User: The binder covers a mostly helical surface of Peptide synthetase 2 from Streptomyces filamentosus, a nonpolar patch bordered by acidic side chains.

The target sequence is MNPPEAVSTPSEVTAWITGQIAEFVNETPDRIAGDAPLTDHGLDSVSGVALCAQVEDRYGIEVDPELLWSVPTLNEFVQALMPQLADRT

The starting binder, a 90-residue minibinder, is SPKTLEEIKEFLKRLAKKLAKFYVKDYPGEDNKAMKEMIRDLLREVAVRELKEAGEDDDKIIEETAKEIGEEAFKYFLENAEELKKAAAN

The two are predicted to dock like this:
């Protein structure tokens, strides 16, 4: 029996997204700084759209790629997602 | 639980549709071959990742299947991009 969807904390969301970015840019997760611009890690516009699709699939929400490009850092992207994650059920 | 092949195909179609919206928004009226090739390559790369995450561990099956379903998703991208261009022109 699978448990119901758990409420994700900002730390859990950040860790998961960091892992996804690391795979896209061929880096280890510890090289992805949450307070640095996403483009500093080599995430391009096409990979950014794919990242958004993966967030949608993982968490069951809709993510407009404009959100990703409207924030300067991964930390701010996660903060912008948290209200949507809280409302998804 | 792991995705089935059909669930992977559906995810790739959703990604392709999102990429079509991005492509038409940022490249209106122009046909950008370089961007299309980046999108083709990305769809194949994501297909590989999804097959591995679903539990497929045979590299040859992964490569062959990702090629097939990635190209199907790329065709869907092209169709959606053309439909969106037509809608925007009106």
């Amino acid at each position: 029996m699978n448990p119901p969807e758990a409420v994700s904390t900002p730390s859990e969301v950040t860790a998961w997204i960091t892992g996804q970015i690391a795979e896209f840019v061929n880096e280890t997760p510890d090289r992805i700084a949450g307070d640095a611009p996403l483009t500093d890690h080599g995430l391009d516009s096409v990979s950014g759209v794919a990242l958004c699709a993966q967030v949608e699939d993982r968490y069951g929400i809709e993510v407009d790629p404009e959100l990703l490009w409207s924030v300067p850092t991964l930390n701010e992207f996660v903060q912008a997602l948290m209200p949507q994650l809280a409302d998804r059920t | 639980s792991p995705k089935t092949l059909e669930e992977i195909k559906e995810f790739l179609k959703r990604l392709a549709k999102k990429l079509a919206k991005f492509y038409v928004k940022d490249y209106p009226g122009e046909d950008n071959k370089a961007m299309k090739e980046m999108i083709r390559d990305l769809l194949r790369e994501v297909a590989v990742r999804e097959l591995k995450e679903a539990g497929e561990d045979d590299d040859k099956i992964i490569e062959e299947t990702a090629k097939e379903i990635g190209e199907e998703a790329f065709k869907y991208f092209l169709e959606n991009a053309e439909e969106l261009k037509k809608a925007a022109a009106n």

How do they meet?

Advisor: Two binder helices lie across target F24, V46, V49, A50 and A53, while basic side chains reach target E23, E56, D57 and E66. All structures and binding effects here are computed predictions, not laboratory measurements.

User: Each mutant builds on the working design, the best so far. Binder K25, in helix 1, forms a salt bridge with target E66. How does K25R stack up against the start?

Advisor: Behind it in predicted binding. Arginine keeps the salt bridge, so the contacts leave the drop unexplained. K25 stays.

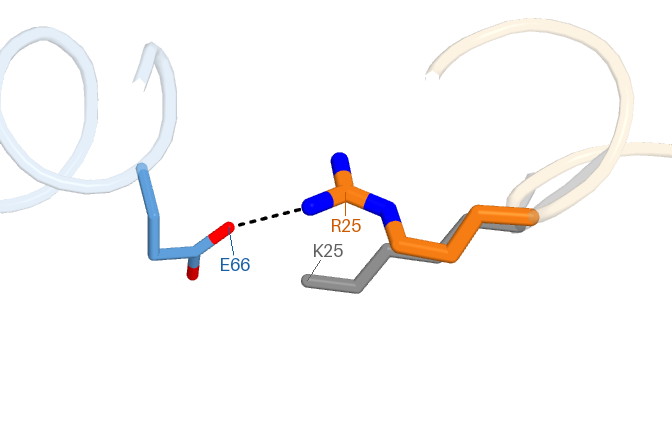
K25R beside target E66, with the old side chain gray, the new one orange and target residues blue. Throughout, dashed lines are the polar contacts of just the one model drawn; the text goes by what most predictions agree on, which may be fewer bonds.

User: Binder L42, in helix 2, rests against target F24, V46 and A50. Up, down or flat for L42I?

Advisor: Up, in the prediction. Isoleucine keeps those partners and adds target S47, while binder V46 settles against target F24. Its shape probably suits this patch better. L42I enters the working design.

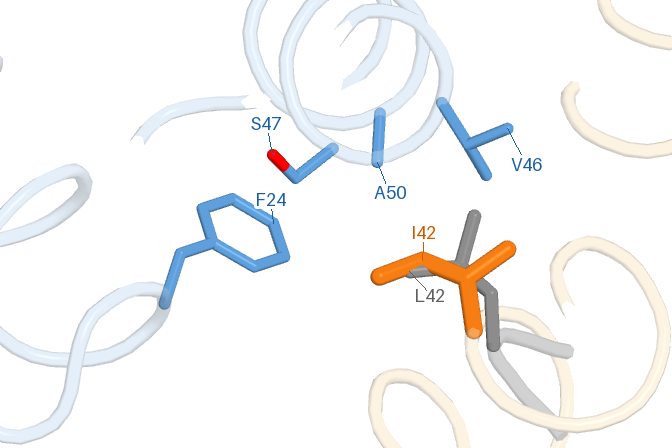
L42I among target F24, V46, S47 and A50.

User: Binder K18, in helix 1, touches target V49, A53 and P65, pairs with E56 and hydrogen-bonds to the V63 backbone. Binder E50, in helix 2, grazes target Q54. How would binding shift with K18E and E50Q?

Advisor: It would likely weaken. Q50 hydrogen-bonds to target Q54 and D57, but E18 only brushes target V49, and binder R14 loses its salt bridge to target D57. Reversing the charge near target E56 is a plausible cost, though the edits aren't separated. Neither is kept.

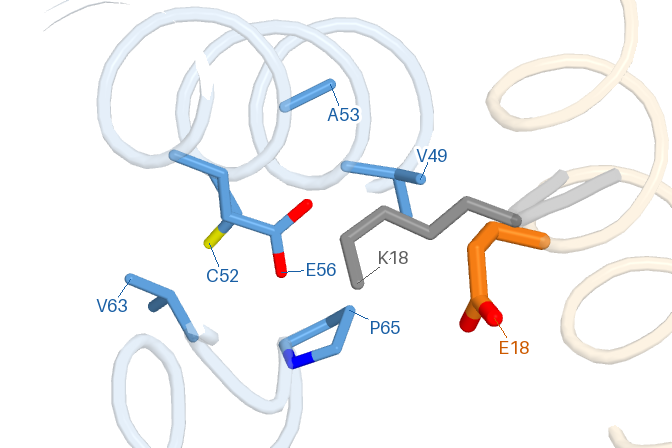
K18E near target V49, A53, E56, V63 and P65.

User: Binder M38, in helix 2, leans on target V46. Tell me what M38A does to affinity alongside K18Q, at the lysine paired with target E56.

Advisor: The pair lowers predicted affinity sharply. Q18 retains only a hydrogen bond to target E56, and A38 scarcely reaches target V46. Lost charge pairing and lost packing may both matter.

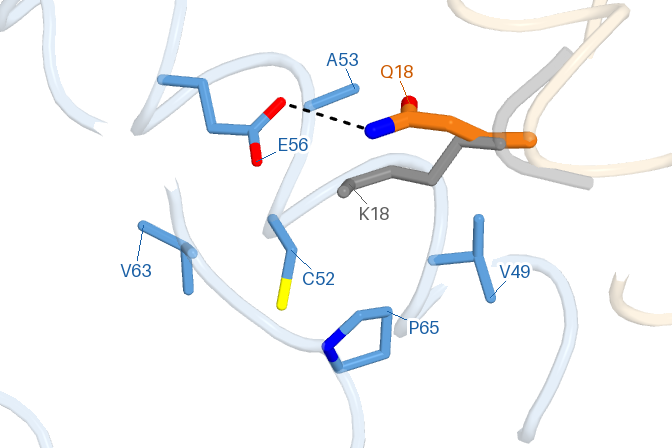
K18Q near target V49, A53, E56, V63 and P65.

User: At those same positions, facing target E56 and V46, how does K18R with M38V compare with the working design?

Advisor: Far behind in the prediction. No reliable bound arrangement emerges, so there are no contacts to interpret. Keeping the positive charge is not enough here, but either edit could be responsible.

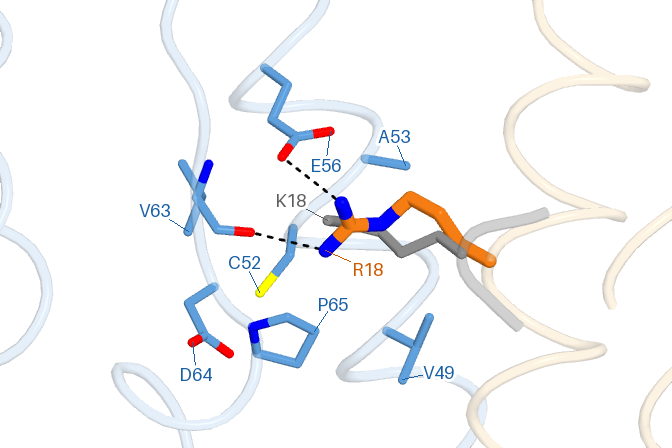
K18R with target V49, A53, E56, V63 and P65.

User: In helix 2, binder M35 skims target V46, and binder I42 sits among target F24, V46, S47 and A50. Up, down or flat for M35W with I42Y?

Advisor: Steeply down, as modelled. Again the binder cannot be placed with confidence. One or both aromatic rings may be too bulky for the space around target V46.

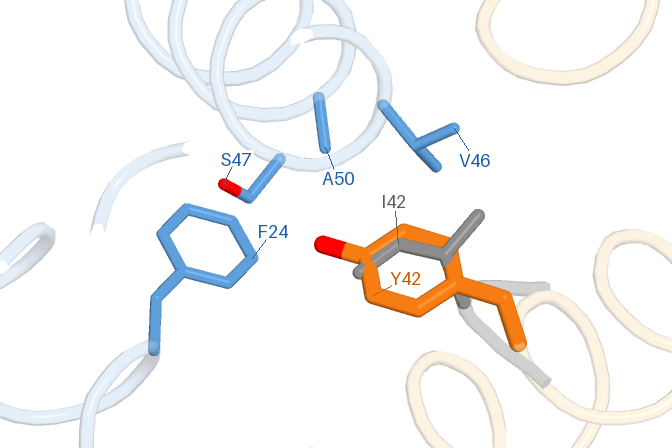
I42Y with target F24, V46, S47 and A50.

User: Also in helix 2, binder V46 touches target F24. Binder R49 lies along target E23 and F24, with a salt bridge to E23 and a hydrogen bond to Q20. How would V46F with R49Q shift binding?

Advisor: It would likely weaken greatly. Q49 keeps the hydrogen bond but loses the salt bridge and target F24. F46 reaches further, to target A50 and Q54, while binder L15, I39 and I42 each lose a contact. The ring may wedge the surfaces apart, though it isn't tested alone.

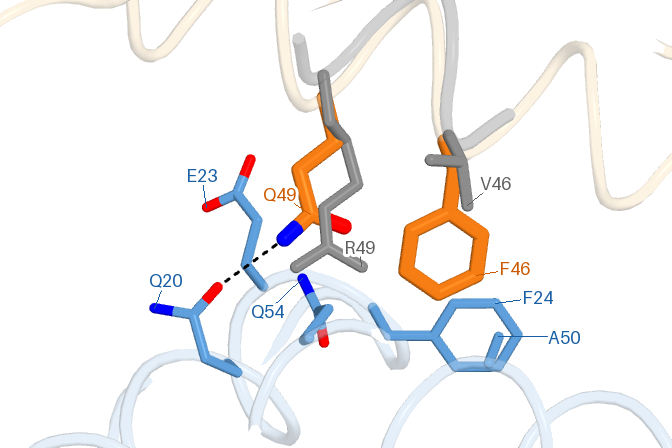
R49Q and V46F near target Q20, E23, F24, A50 and Q54.

User: Binder R14, in helix 1, pairs with target D57. Tell me what R14M does to affinity.

Advisor: It lowers predicted affinity substantially. Methionine just grazes target A53 and E56. Binder F22 picks up target W69, but binder L15 and K18 lose contacts, suggesting that arginine helps seat helix 1. R14 stays.

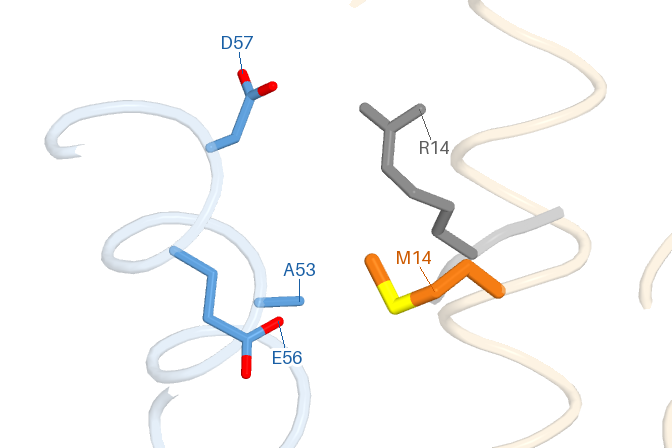
R14M near target A53, E56 and D57.

User: Binder R49 engages target Q20, E23 and F24, and binder E50 hardly meets target Q54. How does R49M with E50Q stack up?

Advisor: Ahead in predicted binding. M49 lies against target Q20, E23 and F24, and Q50 hydrogen-bonds to target Q54 and D57. Nonpolar packing and one less negative charge near D57 may both help, though neither edit is isolated. The gain comes despite lost salt bridges at binder positions 49 and 14, so the R14 bridge itself seems dispensable here. Both edits join the working design.

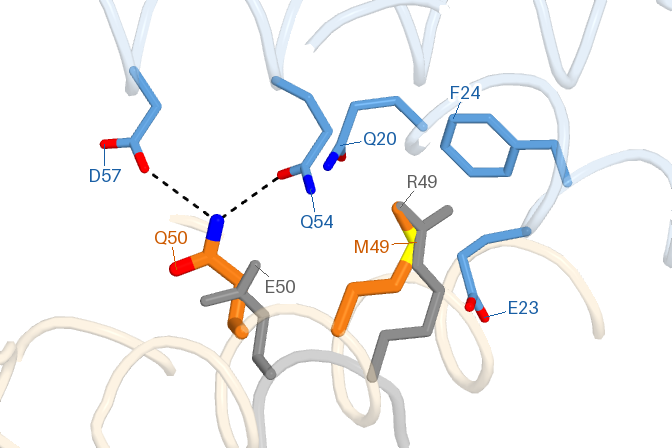
R49M and E50Q against target Q20, E23, F24, Q54 and D57.

User: Binder V46 still touches target F24. Up, down or flat for V46L?

Advisor: Far down, in the prediction. Like phenylalanine, leucine adds target A50 and Q54. This single edit suggests that extra bulk here spoils the fit, even as it makes more contacts.

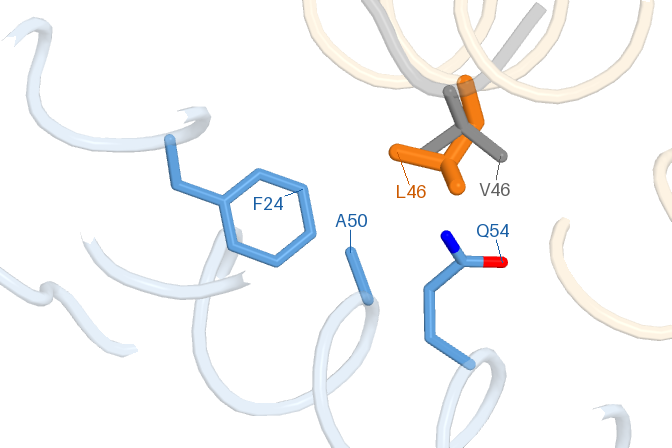
V46L beside target F24, A50 and Q54.

User: How would binding shift with I42P, replacing the isoleucine that meets target F24, V46, S47 and A50?

Advisor: It would probably weaken a great deal. Of those partners, proline keeps only target V46. It also lacks a backbone amide hydrogen and may distort helix 2.

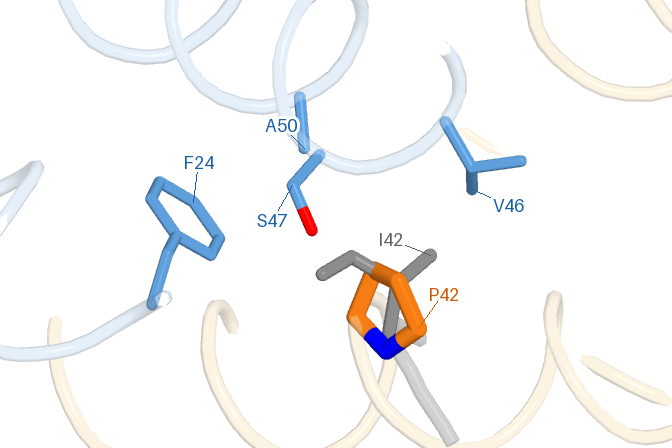
I42P with target F24, V46, S47 and A50.

User: Tell me what I42T does to affinity, at that same spot beside target F24 and V46.

Advisor: It leaves predicted affinity about unchanged. Threonine also touches only target V46, so proline's penalty more likely arises from the backbone than from lost contacts. Threonine shares isoleucine's branching next to the backbone, which may be what suits this site. I42 stays.

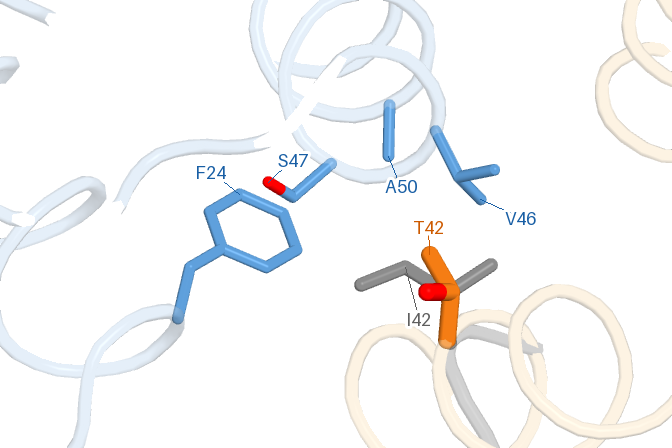
I42T with target F24, V46, S47 and A50.

User: Binder M49 rests on target Q20, E23 and F24. How does M49L compare with the working design?

Advisor: Roughly level, as computed. Leucine covers the same residues, and binder E53 gains a salt bridge with target R58. Either nonpolar side chain seems adequate, and M49 remains.

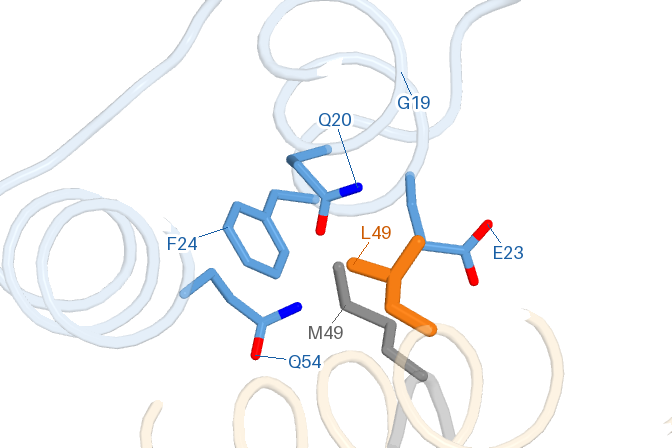
M49L near target Q20, E23 and F24.

User: Binder K18 now has just its salt bridge with target E56, and binder V46 meets target F24. Up, down or flat for K18D with V46F?

Advisor: Sharply down, by prediction. D18 puts a negative charge beside target E56. F46 again extends to target A50 and Q54, as binder I39 and I42 lose contacts. Repulsion and crowding are both plausible, and salt bridges gained by binder R14 and K52 don't compensate.

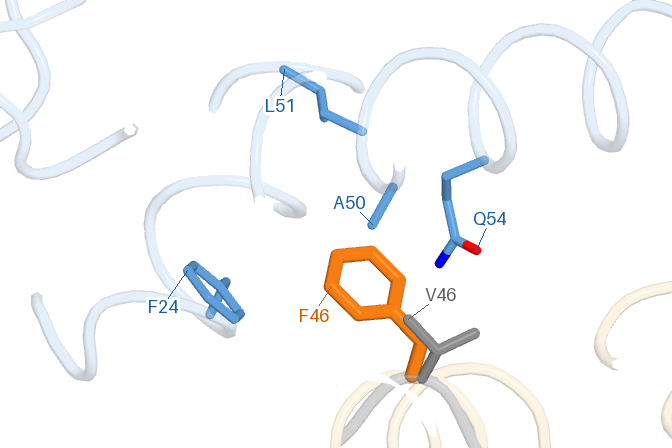
V46F near target F24, A50 and Q54.

User: Binder F22, in helix 1, covers target S45 and V49, while binder E37, in helix 2, has no lasting target contact. How would F22H with E37Q shift binding?

Advisor: It would probably not shift. Histidine keeps both partners and hydrogen-bonds to target S45, while Q37 stays clear of the target. A polar ring seems acceptable here, but neither edit is adopted.

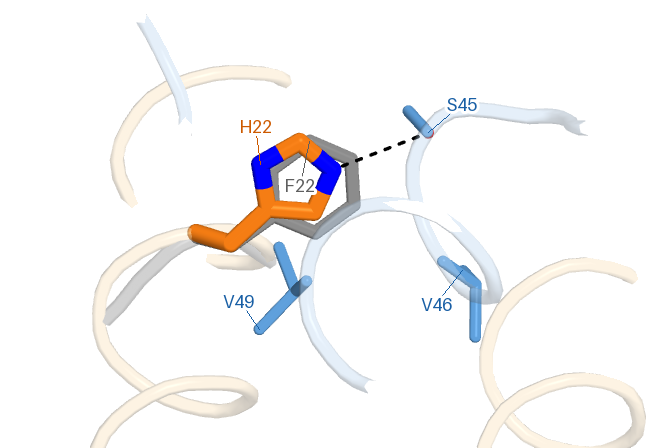
F22H beside target S45, V46 and V49.

User: Binder Y23, in helix 1, makes no consistent target contact, and binder M38 touches target V46. Tell me what Y23F with M38Q does to affinity.

Advisor: Predicted affinity stays about the same. F23 remains out of contact. Q38 still leans on target V46 and hydrogen-bonds to D44 in a target loop, so a long polar side chain can apparently stand in for methionine. The working design is unchanged.

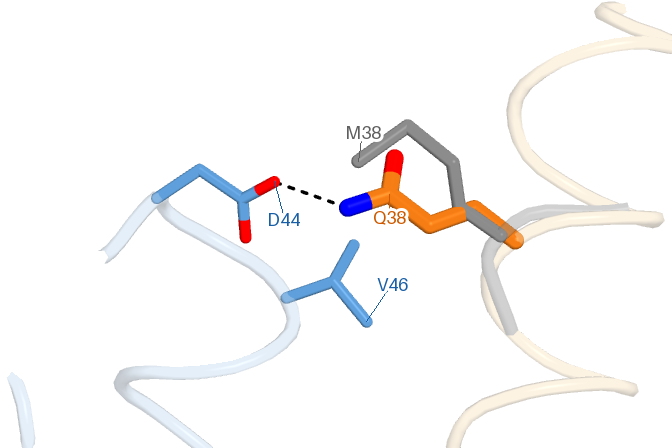
M38Q beside target D44 and V46.

User: Binder E45, in helix 2, touches target F24 and sits near the like-charged target E23. How does E45K stack up when combined with I42T, in the patch around target V46?

Advisor: Roughly level in predicted binding. T42 again keeps only target V46. K45 retains target F24 and hydrogen-bonds to target N26 and the backbone of E23 and F24. Since I42T alone is also level, the charge reversal seems to add little. Neither is kept.

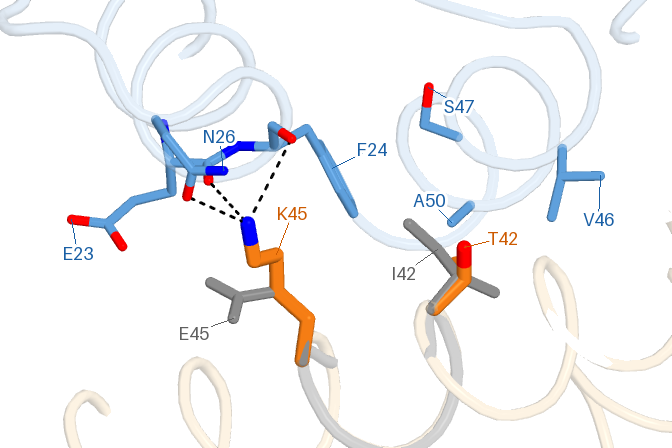
I42T and E45K with target E23, F24, N26, V46, S47 and A50.

User: Which design comes out best, and what does this target want?

Advisor: The best carries L42I, R49M and E50Q. It is predicted to bind far better than the start, with a confidently modelled interface.

Its sequence is SPKTLEEIKEFLKRLAKKLAKFYVKDYPGEDNKAMKEMIRDILREVAVMQLKEAGEDDDKIIEETAKEIGEEAFKYFLENAEELKKAAAN

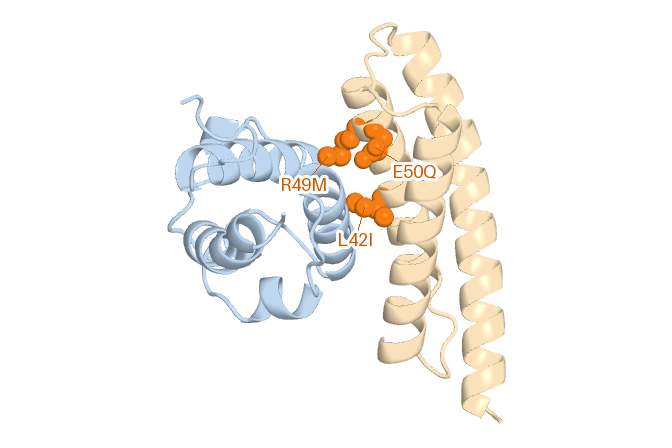
The final complex, with the target pale blue, the binder pale orange and side chains that differ from the start as orange spheres.

The predictions favor a closely fitted nonpolar center. Binder F11, L15, L19 and F22 cover the target helix running from S45 to D57, and binder M35, M38 and I39 gather around target V46. Near target F24, they favor isoleucine or threonine at binder position 42, a compact valine at 46, and methionine or leucine at 49. Histidine at 22 and glutamine at 38 appear tolerated.

At the acidic border, they favor binder K18 facing target E56, K25 facing target E66, arginine retained at 14, and a neutral Q50 bonding to target Q54 and D57, though Q50's benefit appears only together with M49. They disfavor larger side chains at binder position 46, proline at 42, methionine at 14 and arginine at 25. Replacing K18 and placing large rings at 35 and 42 also look risky, although that evidence comes only from paired edits.